Engineer: How can an antibody grip a mostly helical site where acidic side chains lie beside exposed hydrophobic ones? The target is a histidine kinase/HSP90-like ATPase domain-containing protein from Actinomycetota.

Target: MFPENSFRGKSTYSDNKQETPDSERGKVLDDKEDLIRLRLPADPFSQQVIRLAVYMIGSRMEFNLAQLEDLRIAVDEASSFTLSHTPGDGKIQVEIGPGEEYLEIILISIPSTDCQGHLAMPASLSRLIMESVVDAVDIKNEEDLCRISLRKKSPFQEVSTI

Starting Fv: VH: EVQLEESGGGLVTPGGSLRLSCAASGYTSSTKLMSWVRQTPEKRLEWVAFIIEEGNEKSYPDTVKGRFTISRDDAKNTLYLQMSSLQSEDTAMYYCTRSDKLIREYWGRGTTLTVSS VL: QAVVTQESALTTSPGETVTLTCRSSTGAVTYSNLVNWVQEKPDHLFTGLIGASSKRSAGVPVRFSGSLIGGKAALTITGAQTEDEAIYFCALLIGTLLVFGGGTKLTVL

This is the structural model for those sequences.
Amino acid sequence: MFPENSFRGKSTYSDNKQETPDSERGKVLDDKEDLIRLRLPADPFSQQVIRLAVYMIGSRMEFNLAQLEDLRIAVDEASSFTLSHTPGDGKIQVEIGPGEEYLEIILISIPSTDCQGHLAMPASLSRLIMESVVDAVDIKNEEDLCRISLRKKSPFQEVSTI
Amino acid sequence: EVQLEESGGGLVTPGGSLRLSCAASGYTSSTKLMSWVRQTPEKRLEWVAFIIEEGNEKSYPDTVKGRFTISRDDAKNTLYLQMSSLQSEDTAMYYCTRSDKLIREYWGRGTTLTVSS
Amino acid sequence: QAVVTQESALTTSPGETVTLTCRSSTGAVTYSNLVNWVQEKPDHLFTGLIGASSKRSAGVPVRFSGSLIGGKAALTITGAQTEDEAIYFCALLIGTLLVFGGGTKLTVL
């Protein structure tokens, strides 16, 4: 329920009605000021733009090469799914939120009347691939919202567990 | 601590059928990836099936596709491998595995299948 | 059909650093292959060490590290110990299939 090309002042949070501001983004940590929002055509070329943006922001956050490749793998899987659920005249919205604990990446299909479209349901293997390279994957399937959220621990939170 | 125990192996003639079972204990949450891996007499490891908890997605290599079926019973925390049209090349030690991600964390002790006339 | 190739055998000594490699007939090994490393000890005792190219499984000593070097997957044991004597297999995700290498027998003298 987002009237503009930007989430500034409008919510994905829950995606409510009424010209609502962006007040409830869940647990994206105060990254409204640092939030980068892209709205792209439903075109395979948009996947390249998303990949580069995430890689650039991850590099600025000082992710190492292996972590940047992890992000690329997850984003490629997530964007492929989002594209397959976006009508040809629709858009993909991507929100990239660097935070103290996590980098969060959210992909949203606009508009989508059925995110659970069984013709292009993400393979369970695709979800496992994303989960193997990032710390959390959340896929929300609501009546008029198709959304994937990816979270990767920021480099300052990546400590050897052994 | 997760422990996996395979059973059901034995001696079968070519063309025969057999079902392997793998009981898990010590694991209370759902396992996202469960698989069967075999080690041949030549000591090579070959992946033969996996099943993903969500979506019940199954995958097989061409060497067993159509002959082997992986399945699970969540209530019994048990994984199965139904094998049919067995061939001498299927002779191996069969292991079940479980992991939360595409990382193989837990392996059973194996059960032996011998296909011989 | 993809073939994954490993050294058949390597010998090292306690305290030394040894690197095992794993290559694919389909081309350079990349992070998308989500490389796994598995250890086999006597009596068919298998333990997962590394997944997603570099991520240690819980409880795996820090002396084990996974990486990609020169188009190959590498398992490096920094400061090898006698209990590391084992057979080590790599596995690559290629398409929807998990393809194992032939295994490397590591001897620690």

Analyst: It has to cover the nonpolar surface while accommodating the charges. All structures and outcomes here are computed, not measured. Numbering is sequential along each chain; residues marked VH or VL are the antibody's, and the rest are the target's.

Engineer: VL Gly95, in CDR-L3, only grazes Leu125. What happens to binding with VL p.Gly95Lys?

Analyst: Predicted binding stays level. The lysine also just brushes Leu125, apparently finding no partner for its charge. The starting design remains the baseline.

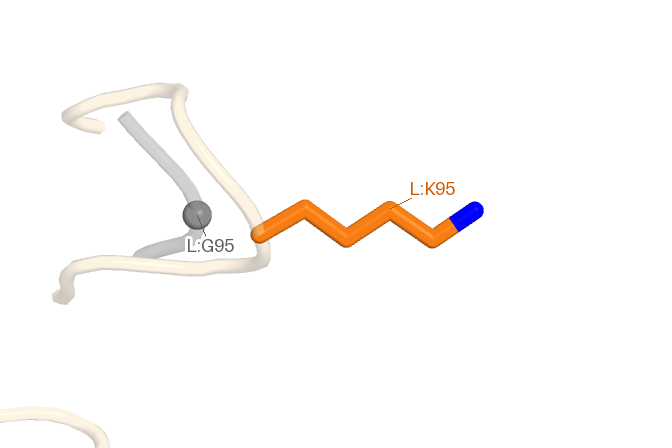
VL p.Gly95Lys has no target residue near enough to draw; close-ups show old side chains in gray, new ones in orange and target residues in blue. In every panel, a dashed line is a polar contact in that particular model; the text goes by what most predictions agree on, which may be fewer bonds.

Engineer: VL Tyr31, in CDR-L1, rests against Ala66, Glu69 and Ile73, while VL Ser57, in CDR-L2, has no steady contact. Is binding preserved with VL p.Tyr31Glu and VL p.Ser57Thr?

Analyst: Essentially preserved, by prediction. The pose shifts, and VL Glu31 keeps Ile73 but sits near the like charge of Glu69. VL Thr57 stays unengaged. A new contact between VL Thr96 and Met121 may offset the repulsion. Neither mutation is kept.

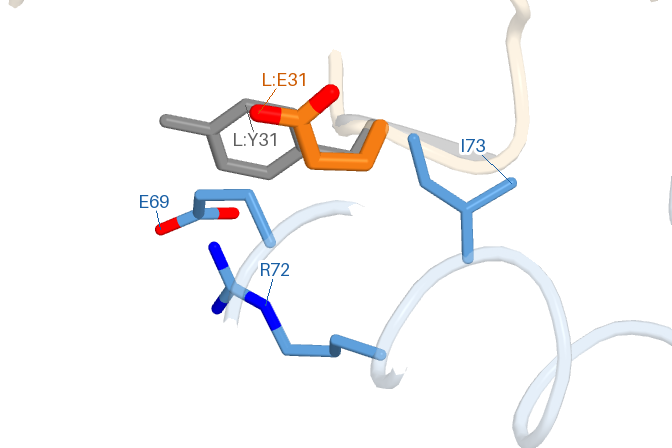
VL p.Tyr31Glu with Glu69, Arg72 and Ile73.

Engineer: VL Ser32, in CDR-L1, skims Arg72 and Ile73; VL Arg56, in CDR-L2, makes no lasting contact. Is binding better after VL p.Ser32Glu and VL p.Arg56Phe, or not?

Analyst: It's predicted to be worse, so both are dropped. No reliable pose emerges. Another carboxylate near Asp76 and Glu77 could be unfavorable, but either mutation might be responsible.

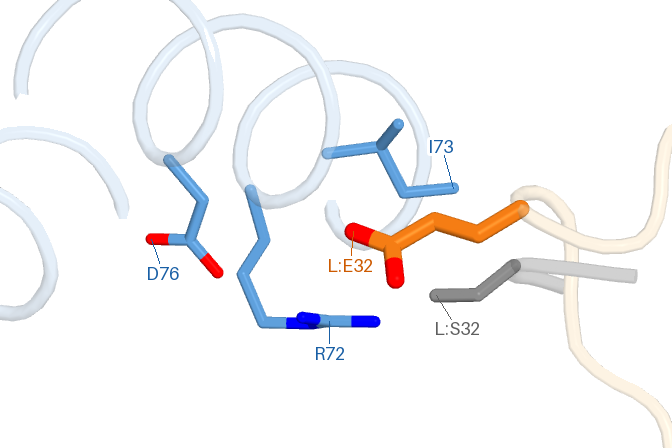
VL p.Ser32Glu, laid onto the earlier pose, with Arg72, Ile73 and Asp76.

Engineer: The next round pairs VL p.Ser32Arg, at that same lightly touching serine, with VH p.Gly55Asp, at a CDR-H2 glycine with no stable contact. Is binding diminished?

Analyst: No, it is enhanced in the model, and this becomes the baseline. In a shifted pose, VL Arg32 forms a salt bridge with Glu77 and a hydrogen bond to Ser80, while VH Asp55 hydrogen-bonds to Ser124. Both plausibly help by reaching polar partners that the small residues missed, though their shares are unknown.

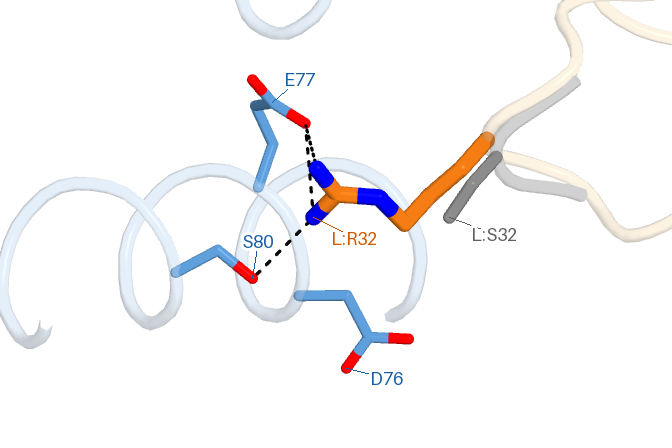
VL p.Ser32Arg with Asp76, Glu77 and Ser80.

Engineer: VL Tyr31 now lies against Glu69 and Ile73. Does binding rise after VL p.Tyr31Arg?

Analyst: No, the prediction stays flat. The arginine pairs with Asp70, hydrogen-bonds to the Ser132 backbone and touches Val133. However, VL Lys55 loses its own bridge to Asp70, and VH Leu102 loses Ile129. That looks like an even trade, and the baseline stands.

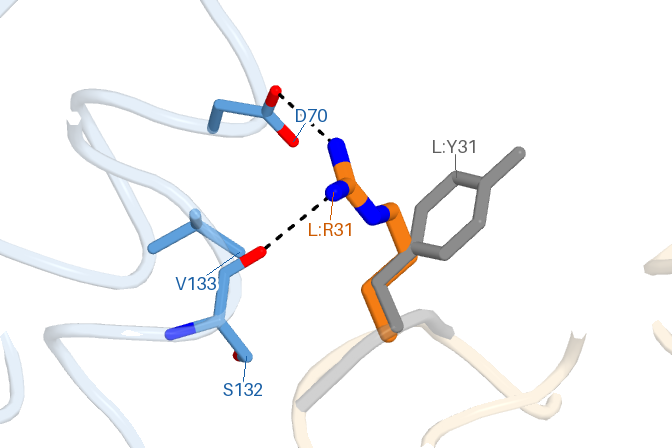
VL p.Tyr31Arg with Asp70, Ser132 and Val133.

Engineer: VH Ile52, in CDR-H2, packs against Ser124 and Leu125. What does VH p.Ile52Arg do to the interaction?

Analyst: It loosens the modelled interaction and is discarded. The arginine lies against Arg127 and Leu128, bringing positive charges together, and VH Asp55 loses its bond to Ser124. A compact hydrophobic side chain probably suits this spot better.

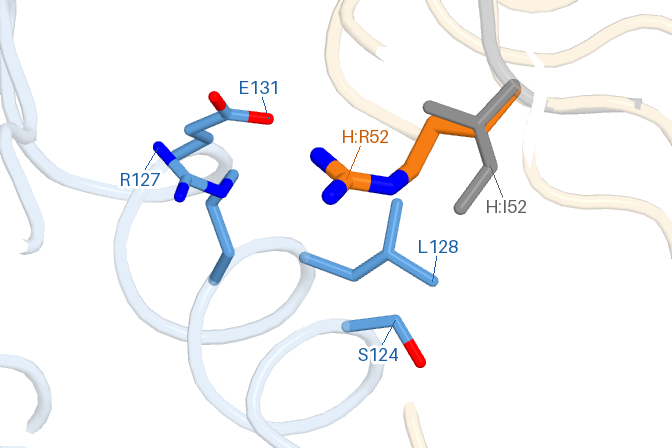
VH p.Ile52Arg with Ser124, Arg127, Leu128 and Glu131.

Engineer: In this baseline VH Glu54, in CDR-H2, scarcely reaches Ser124 and Arg127, and VL Ala52, in CDR-L2, grazes Ser132. What happens with VH p.Glu54Tyr and VL p.Ala52Pro?

Analyst: Expected binding is about the same. The tyrosine leans on Arg127, and the proline has no steady contact. VH Phe50 gains Leu125 while VH Glu57 loses Pro122, so the changes may cancel. Neither mutation carries forward.

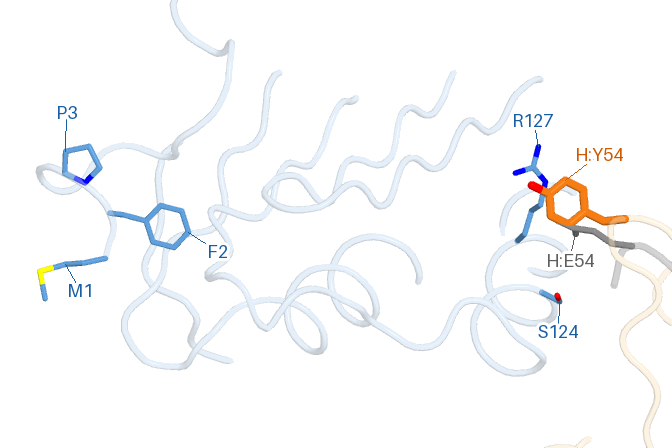
VH p.Glu54Tyr with Ser124, Arg127 and the target's N-terminal residues.

Engineer: VL Tyr31 still touches Glu69 and Ile73, and VL Leu34, also in CDR-L1, touches Ile129. Is binding preserved with VL p.Tyr31Arg and VL p.Leu34Phe together?

Analyst: Preserved and improved, the prediction says, making this the baseline. The pose shifts, and VL Phe34 spans Ile129, Ser132 and Val133. VL Arg31 takes over Asp70 from VL Lys55, lies along Ala66 and Glu69, and hydrogen-bonds to the Ala66 backbone. Since the arginine alone was neutral, the larger ring's hydrophobic coverage probably matters, either by itself or by repositioning the arginine.

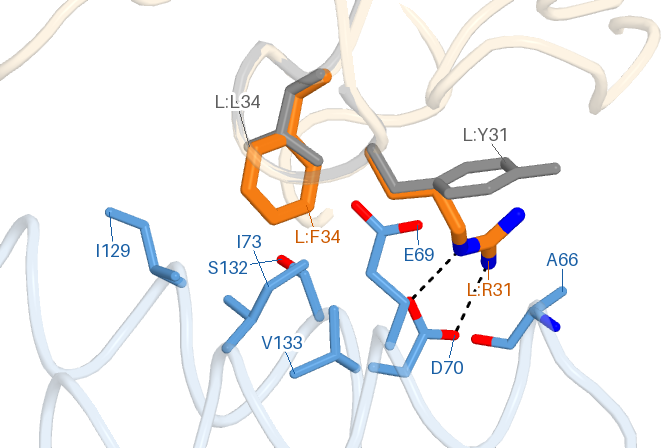
VL p.Tyr31Arg and VL p.Leu34Phe with Ala66, Glu69, Asp70, Ile73, Ile129, Ser132 and Val133.

Engineer: VH Leu102, in CDR-H3, sits on Leu128 and Ile129. Is binding better after VH p.Leu102Ile, or not?

Analyst: Not better; it is predicted to be unchanged. Isoleucine covers the same residues, suggesting that either branching pattern fits. The baseline keeps leucine.

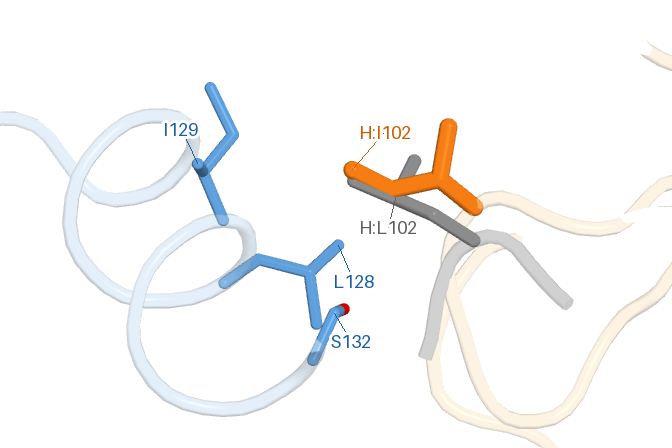
VH p.Leu102Ile with Leu128, Ile129 and Ser132.

Engineer: VH Leu33, in CDR-H1, now just brushes Leu128, while VL Arg32 contacts Ile73 and bridges to Glu77. Is binding diminished with VH p.Leu33Tyr and VL p.Arg32Lys?

Analyst: Yes, predicted binding is greatly diminished, and both are rejected. There is no dependable pose to inspect. Tyrosine might crowd Leu128, or the shorter lysine might pair less well with Glu77; this round cannot separate them.

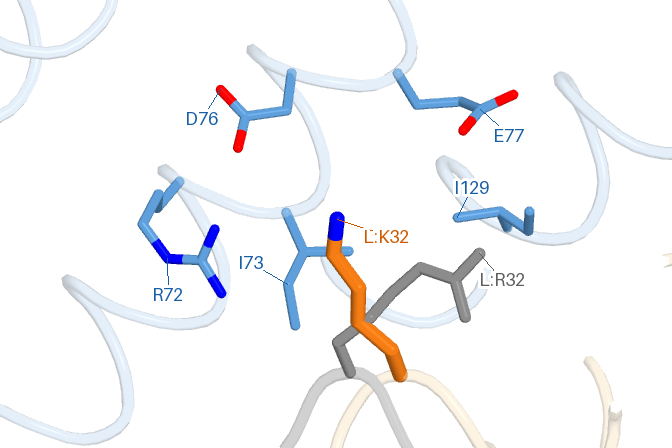
VL p.Arg32Lys with Arg72, Ile73, Asp76, Glu77 and Ile129.

Engineer: VH Lys101, in CDR-H3, hydrogen-bonds through its backbone to Ser132, and VL Thr96, in CDR-L3, touches Leu125. Does binding rise after VH p.Lys101Leu and VL p.Thr96Ile?

Analyst: No, computed binding stays flat. VH Leu101 rests on Glu131 and Ser132, and VL Ile96 reaches Met121 as well as Leu125. The extra packing may only compensate for the missing hydrogen bond. The baseline is unchanged.

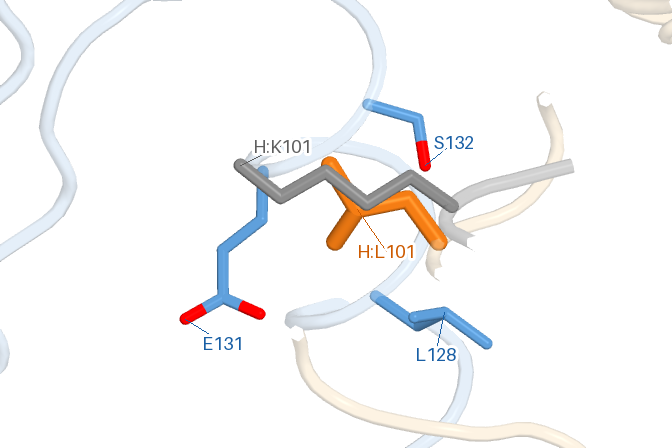
VH p.Lys101Leu with Leu128, Glu131 and Ser132.

Engineer: VH Glu54 now forms a salt bridge with Arg127 and lies near Glu131. What does VH p.Glu54Leu do?

Analyst: It tightens the predicted interaction and joins the baseline. Leucine packs against Ser124 and Arg127. Relief of repulsion from Glu131, plus that packing, probably outweighs the lost bridge. Tyrosine here brought no gain, but it came with another mutation and in an earlier pose where the glutamate was hardly engaged.

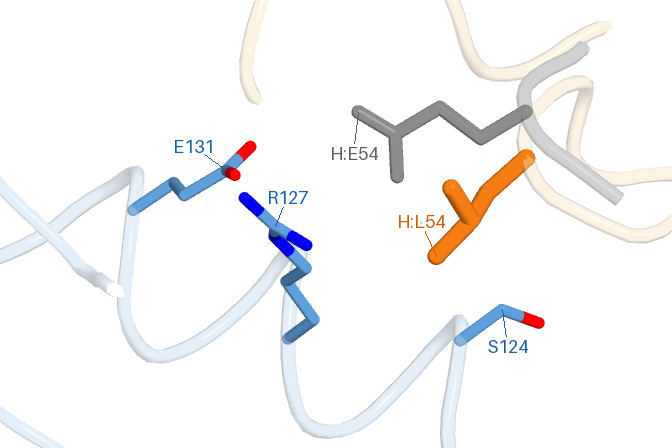
VH p.Glu54Leu with Ser124, Arg127 and Glu131.

Engineer: VH Glu57, in CDR-H2, touches Ser124 and hydrogen-bonds to its backbone. VL Ser53, in CDR-L2, has no steady partner. What happens with VH p.Glu57Phe and VL p.Ser53Thr?

Analyst: Binding is predicted to improve, and both enter the baseline. VH Phe57 settles against Pro122, whose ring suits an aromatic neighbor. VH Thr31 also gains contact with Leu128 and a hydrogen bond to Glu131. VL Thr53 remains unengaged, so the phenylalanine is the likelier cause, though it isn't tested alone.

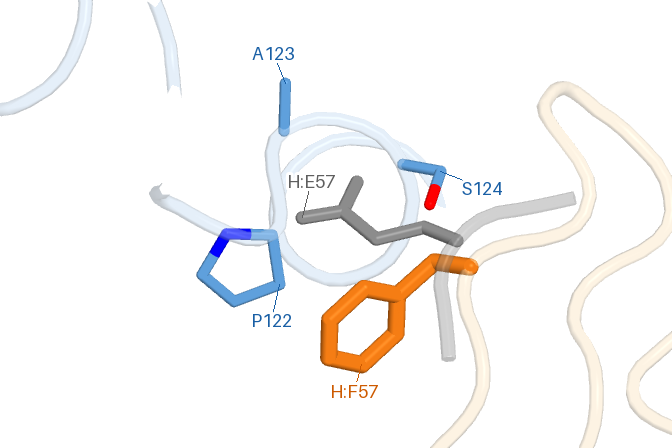
VH p.Glu57Phe with Pro122, Ala123 and Ser124.

Engineer: VL Arg31 lies along Ala66 and Glu69 and bridges to Asp70; VL Phe34 covers Ile129, Ser132 and Val133. Is binding preserved with VL p.Arg31Tyr and VL p.Phe34Leu?

Analyst: No, it's sharply reduced in the prediction, so the baseline stands. VL Tyr31 returns to Glu69 and Ile73, and VL Leu34 reaches only Ile129. VL Lys55 regains Asp70, but as the pose shifts, VH Thr31 loses Leu128 and Glu131, and VH Leu54 loses Arg127. The CDR-L1 pair therefore seems to help position VH too.

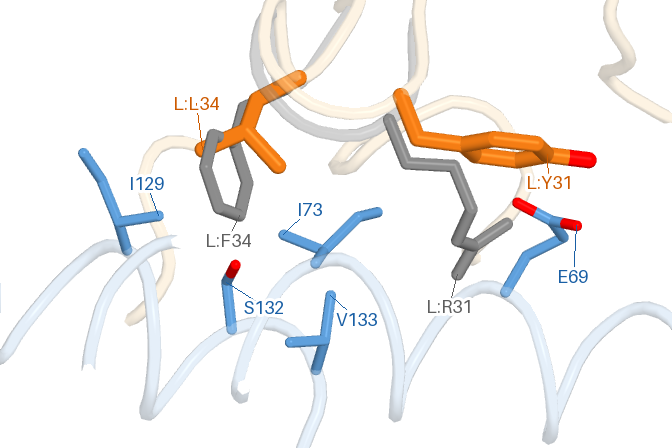
VL p.Arg31Tyr and VL p.Phe34Leu with Glu69, Ile73, Ile129, Ser132 and Val133.

Engineer: Which design is best overall?

Analyst: The one carrying VH p.Glu54Leu, p.Gly55Asp and p.Glu57Phe with VL p.Tyr31Arg, p.Ser32Arg, p.Leu34Phe and p.Ser53Thr. It is predicted to bind far better than the start, with a confidently modelled interface.

Final Fv: VH: EVQLEESGGGLVTPGGSLRLSCAASGYTSSTKLMSWVRQTPEKRLEWVAFIIELDNFKSYPDTVKGRFTISRDDAKNTLYLQMSSLQSEDTAMYYCTRSDKLIREYWGRGTTLTVSS VL: QAVVTQESALTTSPGETVTLTCRSSTGAVTRRNFVNWVQEKPDHLFTGLIGATSKRSAGVPVRFSGSLIGGKAALTITGAQTEDEAIYFCALLIGTLLVFGGGTKLTVL

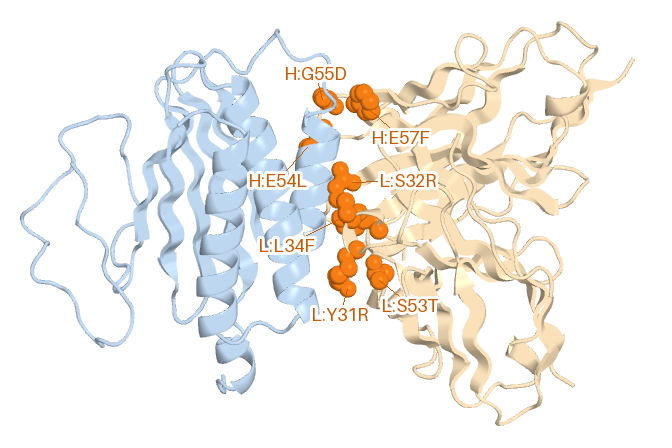
The final complex, with the target pale blue, the antibody pale orange and side chains that differ from the start as orange spheres.

Engineer: What does this target want from a binder?

Analyst: The predictions favor arginines at VL 31 and 32, facing Asp70 and Glu77, together with phenylalanine at VL 34 over Ile129 and Val133. Across Leu125, Leu128 and Ile129 they favor aliphatic side chains at VH 33, 52 and 102 and VL 93. In CDR-H2, the preferred set is leucine at VH 54 against Arg127, a hydrogen-bond acceptor at VH 55 for Ser124, and an aromatic ring at VH 57 on Pro122.

They disfavor arginine at VH 52 beside Arg127, glutamate at VH 54 near Glu131, and reverting VL 31 and 34 together. Glutamate or lysine at VL 32 and tyrosine at VH 33 warrant caution, though each appears only alongside another mutation. An added salt bridge may bring little if it displaces an existing one.